Target, a PilZ domain-containing protein: MDIQFFDNSFELPKAREDVRFKQIGLFVYEDLRRVAVGLELTPFLERPCIDITVQNSDGVIAGSMVIIETLSPNITLTMHLRDKEPTEMYELSAQIYYDHPEKKERENFHRDVVRFAVVEQSEQIFQLSDE

Starting minibinder: MTVEYNGKEYELDADVKPKDGEPIIASSLDPDNPDPGKYLAAAIQFDANGNVIKVKAKIIDSPSDVDKEELRLN

Co-folded model of the target and the binder:
């Protein structure tokens, strides 16, 4: 927690190019096939889309989810790992994106990637923004 | 969580409770899903208790193929 002359409740909403993940938290359940995911974003002027992909160590997509135009900077979900041949290390990629205002195409902005071990009931927290 | 589309049940890769009307794209590598190698893009409306009350969905080739207007609830 940083202490500024203004705190996070006074933080100005970010333009689309400046939205960041502040924190990504992961909790691996006892079955080794479910991962609770918590995402904390900076405040935003426009509701971002979040493209979430989890890959195993063999590069196989184990799961994906796209969240369209979130209202809240705090997102929670439980990812189910669907890869047929599990590995011990996985990679979660979270891509912030928006629609391009003119081209009718997706415009990718900041992306964060975290690696995590699939170990029973493990919690892994990644502090990302304020770098 | 499970979404019914065209009389088939699809298991999403994540359990999530987005705000009403927000589309969710699920990829599926589960061999029991009816369309292997495809993704179900679904907009799901929840009630206050977290029950699904409305779904609009489409099968797509890639998570990036979501068309928000096509999936708009209402």
């Amino acid at each position: 927690m940083d202490i500024q002359f203004f705190d996070n409740s006074f933080e100005l909403p970010k333009a689309r190019e400046d939205v960041r993940f502040k924190q990504i938290g992961l909790f691996v359940y006892e079955d080794l096939r479910r991962v609770a995911v918590g995402l904390e974003l900076t405040p935003f002027l426009e509701r971002p889309c979040i493209d979430i992909t989890v890959q195993n160590s063999d590069g196989v997509i184990a799961g994906s989810m796209v969240i369209i135009e979130t209202l809240s900077p705090n997102i929670t979900l439980t990812m189910h790992l669907r890869d047929k041949e599990p590995t011990e290390m996985y990679e979660l990629s979270a891509q912030i994106y928006y629609d391009h205002p003119e081209k009718k195409e997706r415009e990718n902005f900041h992306r964060d990637v975290v690696r995590f071990a699939v170990v029973e009931q493990s919690e892994q927290i990644f502090q990302l923004s304020d770098e | 969580m499970t979404v019914e589309y065209n009389g088939k049940e699809y298991e999403l890769d994540a359990d999530v409770k987005p705000k009403d009307g927000e589309p969710i794209i699920a990829s599926s590598l589960d061999p029991d899903n009816p369309d292997p190698g495809k993704y179900l893009a679904a907009a799901i409306q929840f009630d206050a208790n977290g029950n699904v009350i409305k779904v609009k969905a489409k099968i797509i080739d890639s998570p990036s193929d979501v068309d928000k207007e096509e999936l708009r609830l209402n």

All structures and effects on binding described here are computed predictions, not laboratory measurements.

## Candidate 1

Problem: Binder K68 rests against target I68 and E69 and forms salt bridges with target E69 and D99. What does K68Y do?

Solution: Predicted affinity falls. Tyrosine keeps only the contact with target I68, which binder I25 now also touches. Losing the positive charge beside two acidic residues is the likely cost.

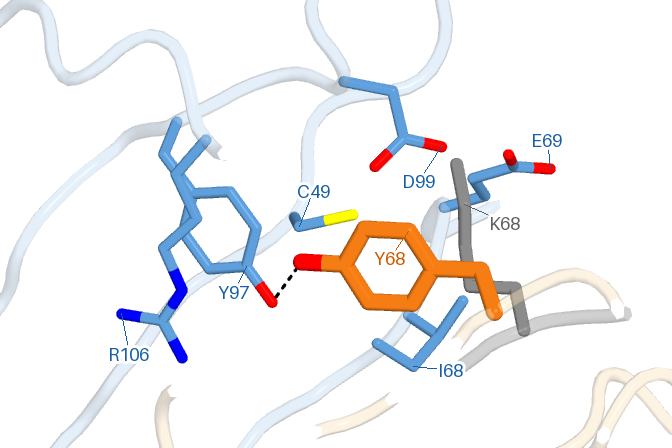
K68Y near target I68, E69 and D99, with the old side chain gray, the new one orange and target residues blue. Only one of the repeated predictions is pictured each time, with dashes for its possible hydrogen bonds; the text counts only contacts that most of the models share.

## Candidate 2

Problem: Target R82 forms a salt bridge with binder E11 and a hydrogen bond with the binder's L12 backbone; binder P31 has no steady contact. How do E11Y, L12E and P31W fare?

Solution: They are predicted to be strongly deleterious. No reliable complex emerges. Removing the E11 charge may contribute, but no substitution is isolated.

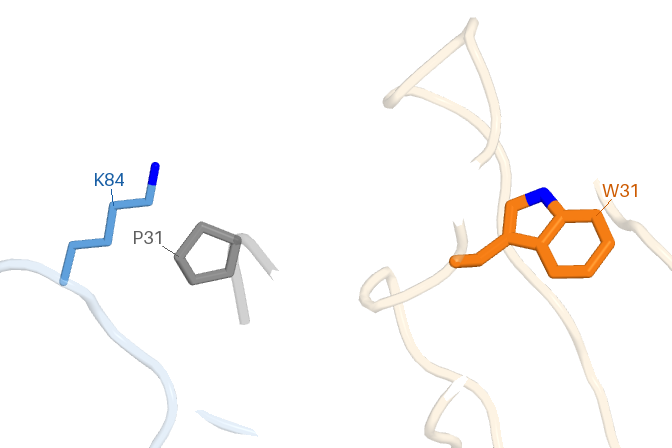
P31W near target K84, overlaid on the earlier pose.

## Candidate 3

Problem: Binder loop residue A14 nestles against target M65 and M79. What follows from A14M?

Solution: Predicted affinity falls sharply, and the binder's placement becomes uncertain. Although methionine is hydrophobic like these neighbors, it probably lacks room.

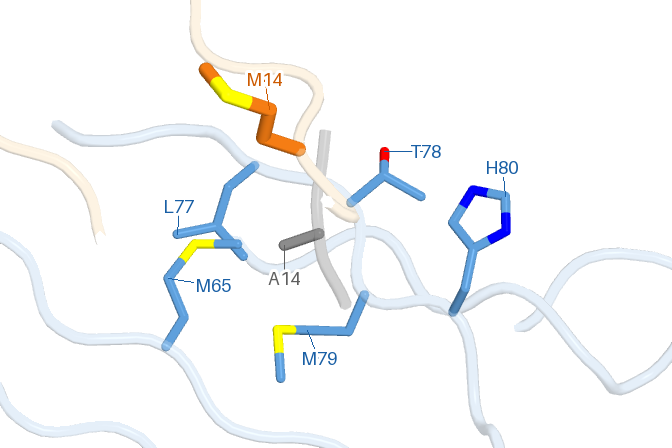
A14M among target M65, L77 and M79.

## Candidate 4

Problem: Next to A14, binder D15 hydrogen-bonds to target T78 and H80, while binder strand residue I25 grazes target M65 and V66. What about A14E, D15E and I25V?

Solution: The set is predicted to destabilize the complex greatly. No dependable contacts remain to inspect, but a larger, charged residue beside the target's methionines is a plausible cause.

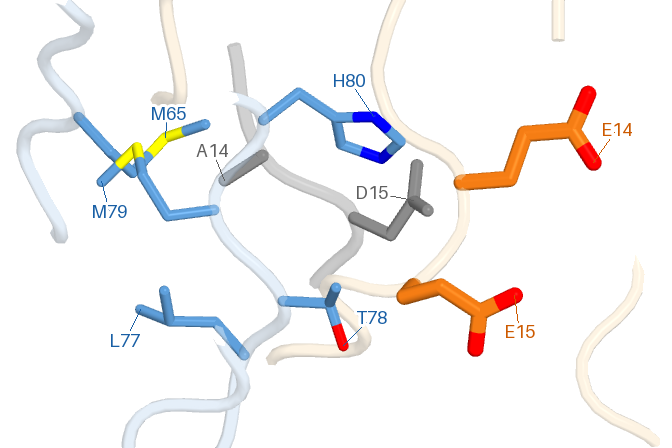
A14E and D15E near target M65, T78, M79 and H80, overlaid on the earlier pose.

## Candidate 5

Problem: Binder E11 pairs with target R82, binder A14 meets the target's methionines, and binder I24 brushes target V66. What do E11R, A14L and I24T do?

Solution: Predicted affinity falls steeply, with no trustworthy docking. Repulsion between arginines and crowding by leucine could both contribute.

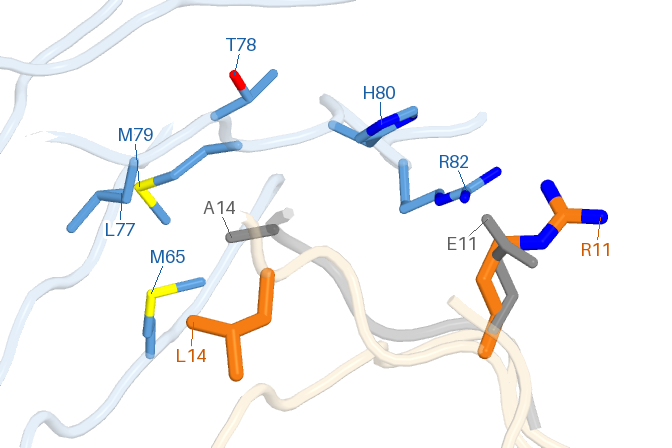
A14L and E11R near target M65, M79 and R82.

## Candidate 6

Problem: A14D puts a short acidic side chain where the binder's alanine touches target M65 and M79. What happens?

Solution: It is predicted to be highly deleterious, leaving the binding mode unresolved. A carboxylate would probably shed water here without finding a compensating polar partner.

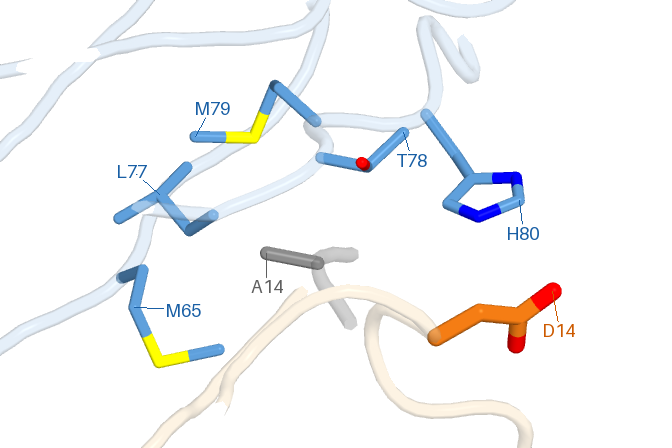
A14D near target M65 and M79, overlaid on the earlier pose.

## Candidate 7

Problem: Binder D13 touches target G63, hydrogen-bonds to the target's S64 and H80 backbones and pairs with target R82. Binder I25 skims target M65 and V66, and binder Y39 skims target S64. How do D13L, I25W and Y39Q fare?

Solution: Predicted affinity falls markedly, and the binder cannot be placed reliably. Added bulk at positions 13 or 25 may be responsible.

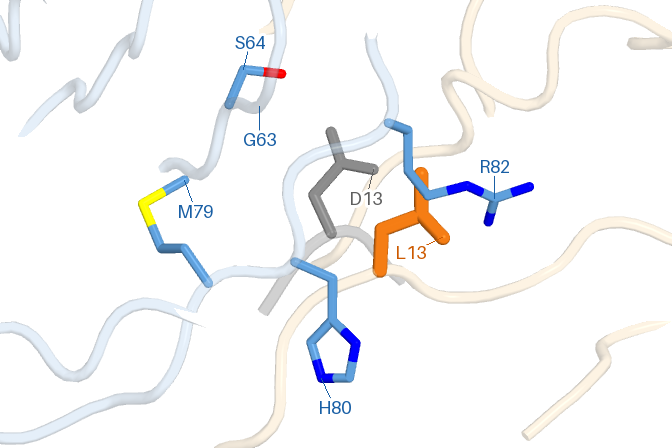
D13L near target G63, S64, H80 and R82.

## Candidate 8

Problem: D13G removes the binder side chain that pairs with target R82. E22D and Y39W alter strand residues lightly touching target L71 and S64, respectively. What is the effect?

Solution: Predicted affinity rises sharply, making this the current lead. The binder shifts: G13 keeps the backbone bond to target H80, W39 meets target V66, and D22 still grazes target L71. Target R82 trades its bonds with binder E11 and L12 for a salt bridge with binder D30, and binder A14 loosens from target M65. Glycine's flexibility and tryptophan's broad surface may allow a better fit, though neither is tested alone.

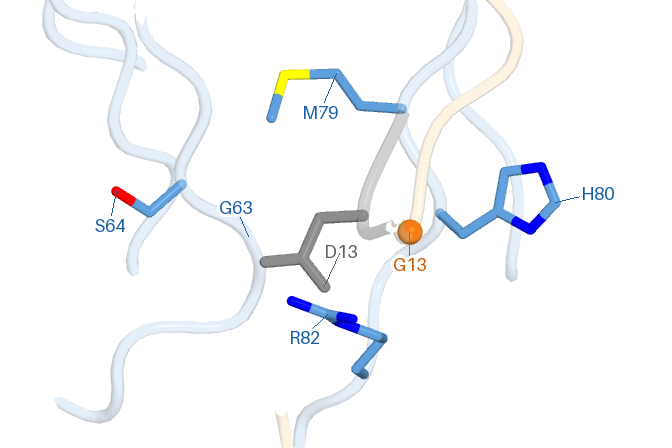
D13G near target S64, H80 and R82.

## Candidate 9

Problem: Binder L12 brushes target M65 and R82, binder K17 brushes target T76, and binder S27 lies against target M65. What do L12T, K17R and S27L do?

Solution: They are predicted to be deleterious. T12 and R17 stay peripheral, while L27 makes a backbone bond to target V66 and touches target V66 and I68. Binder E11 and A14 regain contacts, but binder I24 loses its backbone bond and packing with target I68, and binder I25 leaves target M65. Leucine may disturb the strand pairing.

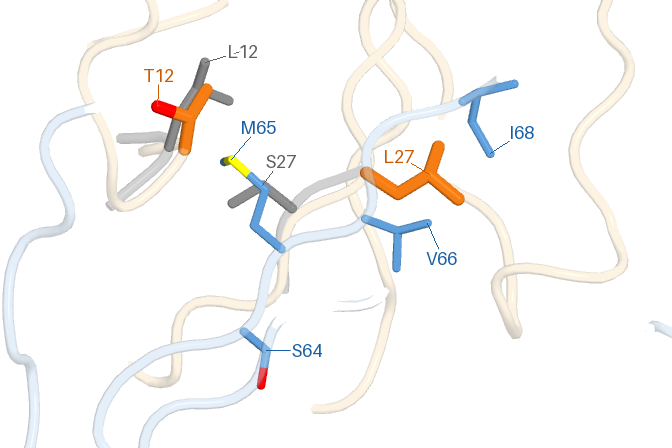
S27L and L12T with target M65, V66 and I68.

## Candidate 10

Problem: Binder A26 bonds backbone to backbone with target V66. Salt bridges link binder D30 to target R82 and binder K68 to target E69 and D99. What about A26V, D30L and K68Y?

Solution: They are predicted to destabilize the complex severely. The binder moves, with V26 against target M65, L30 lacking a steady partner and Y68 touching only target I68. Binder I24 releases target I68, and binder I25 moves there from target M65. Lost salt bridges and strand bonds probably both matter.

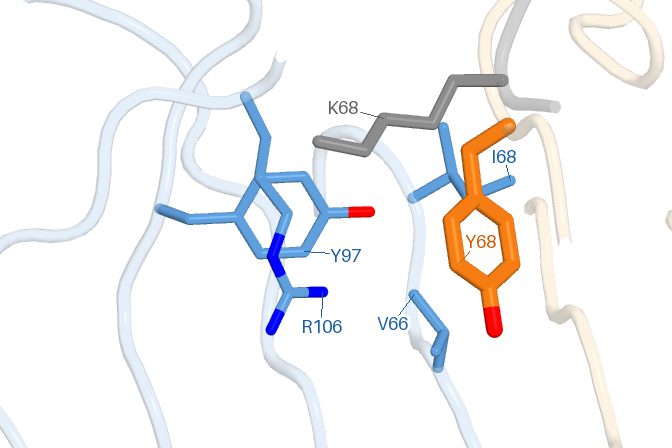
K68Y near target V66, I68 and Y97, with the old binder overlaid on the new pose.

## Candidate 11

Problem: Binder E11 now only grazes target R82, binder A14 sits loosely by target M65 and L77 through H80, and binder I25 leans on target M65. How do E11R, A14V and I25W fare?

Solution: Predicted affinity falls substantially. V14 meets target M65 and L77, and binder S28 gains a backbone bond to target S64, but R11 and W25 make only faint contact, and binder S27 leaves target M65. Poorer strand packing may outweigh the gains.

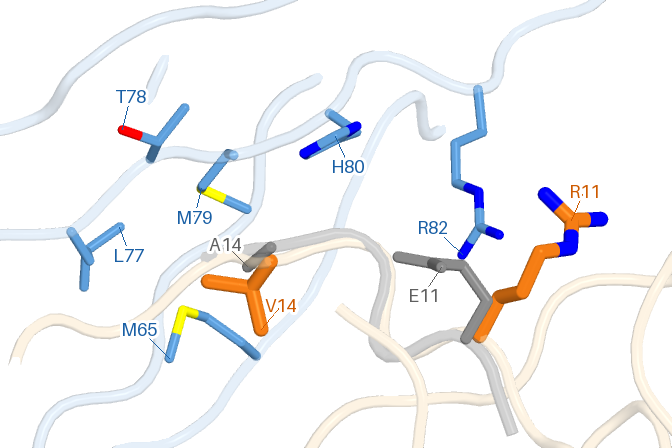
A14V and E11R near target M65, L77 and R82.

## Candidate 12

Problem: Binder loop residue D35 has no lasting target contact. What does D35H do?

Solution: It is predicted to be deleterious. H35 also lacks a partner. Binder D65 gains a salt bridge with target K104, while binder D30 loses target R82 and binder K68 loses target I68. Direct contacts do not explain this result.

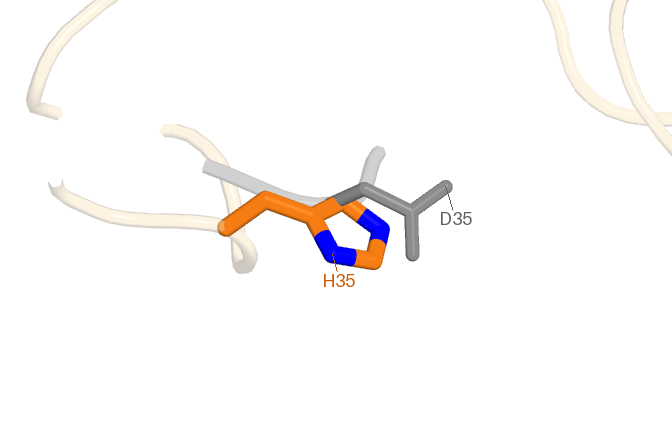
D35H, with no target residue close enough to draw.

## Candidate 13

Problem: Binder K19, I25 and D30 contact target N74, M65 and R82, respectively. What follows from K19L, I25M and D30M?

Solution: Predicted affinity falls heavily, and no convincing arrangement appears. Losing the D30 salt bridge may contribute, as may replacing a strand-favoring isoleucine.

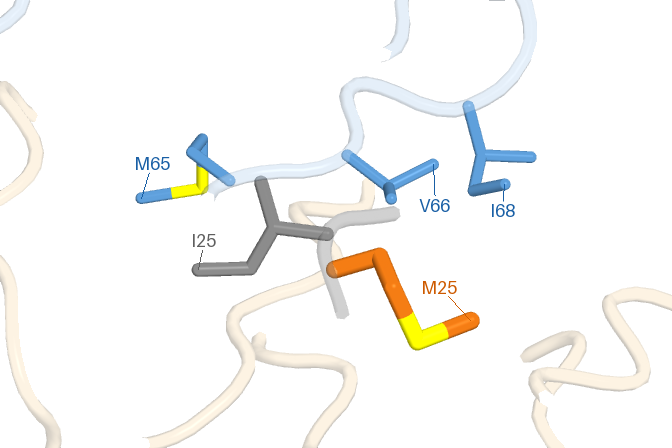
I25M near target M65, V66 and I68.

## Candidate 14

Problem: Binder D15 hydrogen-bonds to target T78 and H80, while binder E11 and A14 lightly touch the same target region. What do E11L, A14V and D15I do?

Solution: The combination is predicted to be very deleterious, with no settled binding mode. Isoleucine cannot form side-chain hydrogen bonds, and adjacent branched residues may strain the loop.

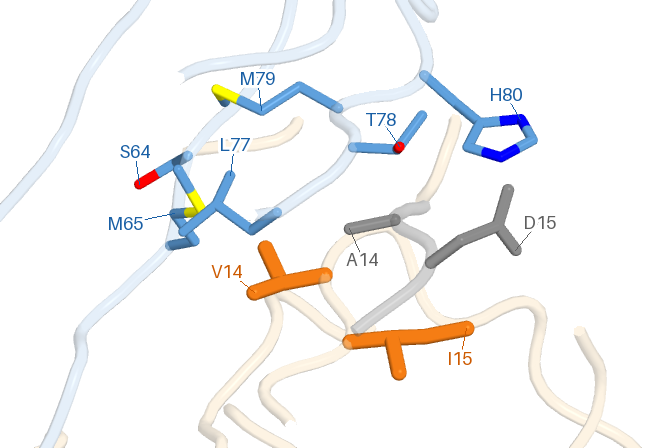
A14V and D15I near target M65, T78 and H80.

## Candidate 15

Problem: Binder L12 skims target M65 and R82, binder V16 skims target L77, and binder A26 pairs with the target's V66 backbone. How do L12N, V16T and A26L fare?

Solution: Predicted affinity falls far below that of the current lead, and the docking is unreliable. Bulk at position 26 may hinder strand pairing, consistent with A26V, although neither is tested alone.

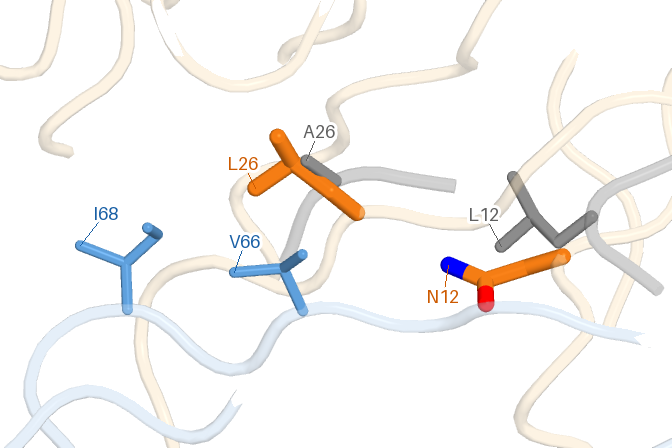
A26L and L12N with target V66 and I68.

## Candidate 16

Problem: Binder P18, in a loop, and P23, in a strand, lack steady contacts; binder S27 touches target M65. What about P18M, P23T and S27V?

Solution: They are predicted to be beneficial and join the current lead. V27 keeps target M65, T23 grazes target I67, and M18 has no steady partner; binder D30 loses packing against target R82. These contacts explain little, but threonine and valine may support the strand better than proline and serine.

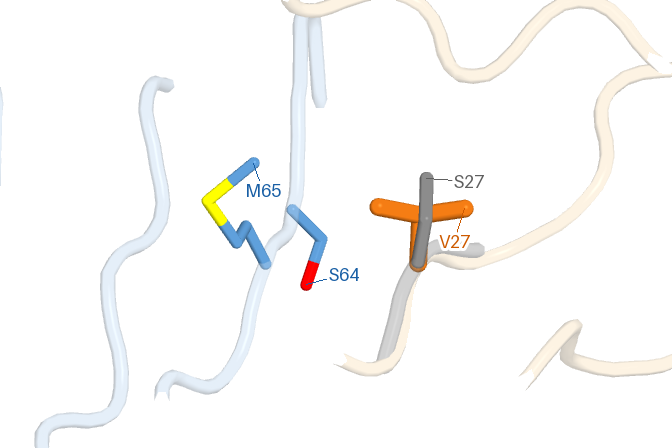
S27V beside target S64 and M65.

## Candidate 17

Problem: Binder strand residue S28 makes glancing contact with target S64. What does S28H do?

Solution: It is predicted to stabilize the complex and is kept. H28 forms a backbone bond with target S64, and binder E11 and D30 settle against target R82, although binder V27 leaves target M65. Histidine probably helps indirectly, by extending the strand pairing.

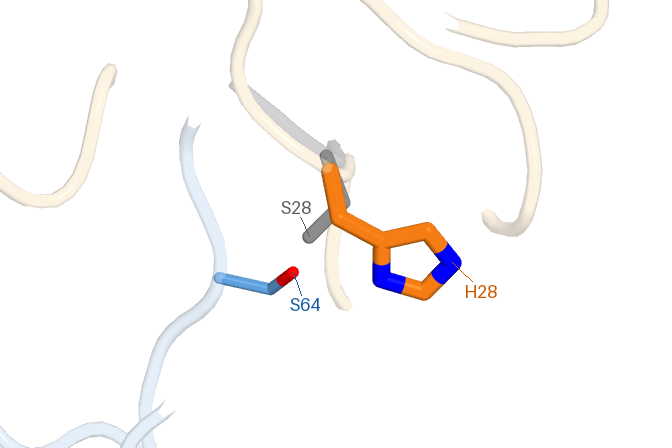
S28H beside target S64.

## What the predictions favor

Candidate 17 is the best overall, with predicted affinity far above the starting design's. It carries D13G, P18M, E22D, P23T, S27V, S28H and Y39W.

Final sequence: MTVEYNGKEYELGADVKMKDGDTIIAVHLDPDNPDPGKWLAAAIQFDANGNVIKVKAKIIDSPSDVDKEELRLN

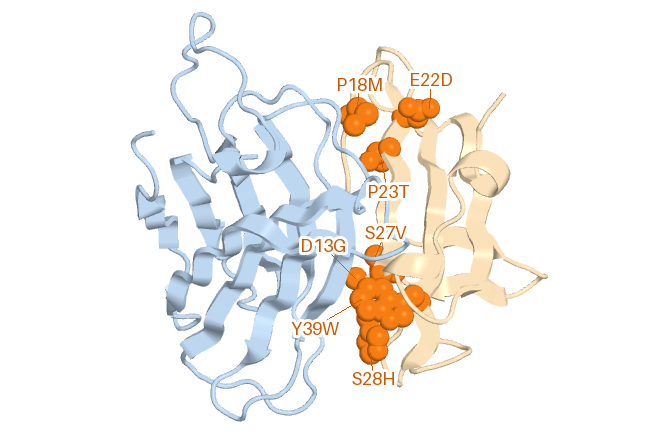
The final complex, with the target pale blue, the binder pale orange and substituted side chains as orange spheres.

The predictions favor backbone pairing with the target's strands: binder I24, A26 and H28 with target I68, V66 and S64, and binder G13 and D15 with target H80 and T78. Nonpolar side chains add packing, with binder I25 on target M65 and I67, binder I24 and V66 on target I68, binder P63 on target V66 and binder W39 on target S64. Complementary charges flank these contacts, as binder D30, D32 and K68 pair with target R82, K84 and E69.

On the binder, single substitutions argue against bulk or negative charge at position 14, and for keeping K68 and D35. Combined substitutions suggest, less firmly, glycine at 13, a small residue at 26 and strand-favoring residues at 23, 25 and 27, while avoiding hydrophobic replacements for D15 and D30.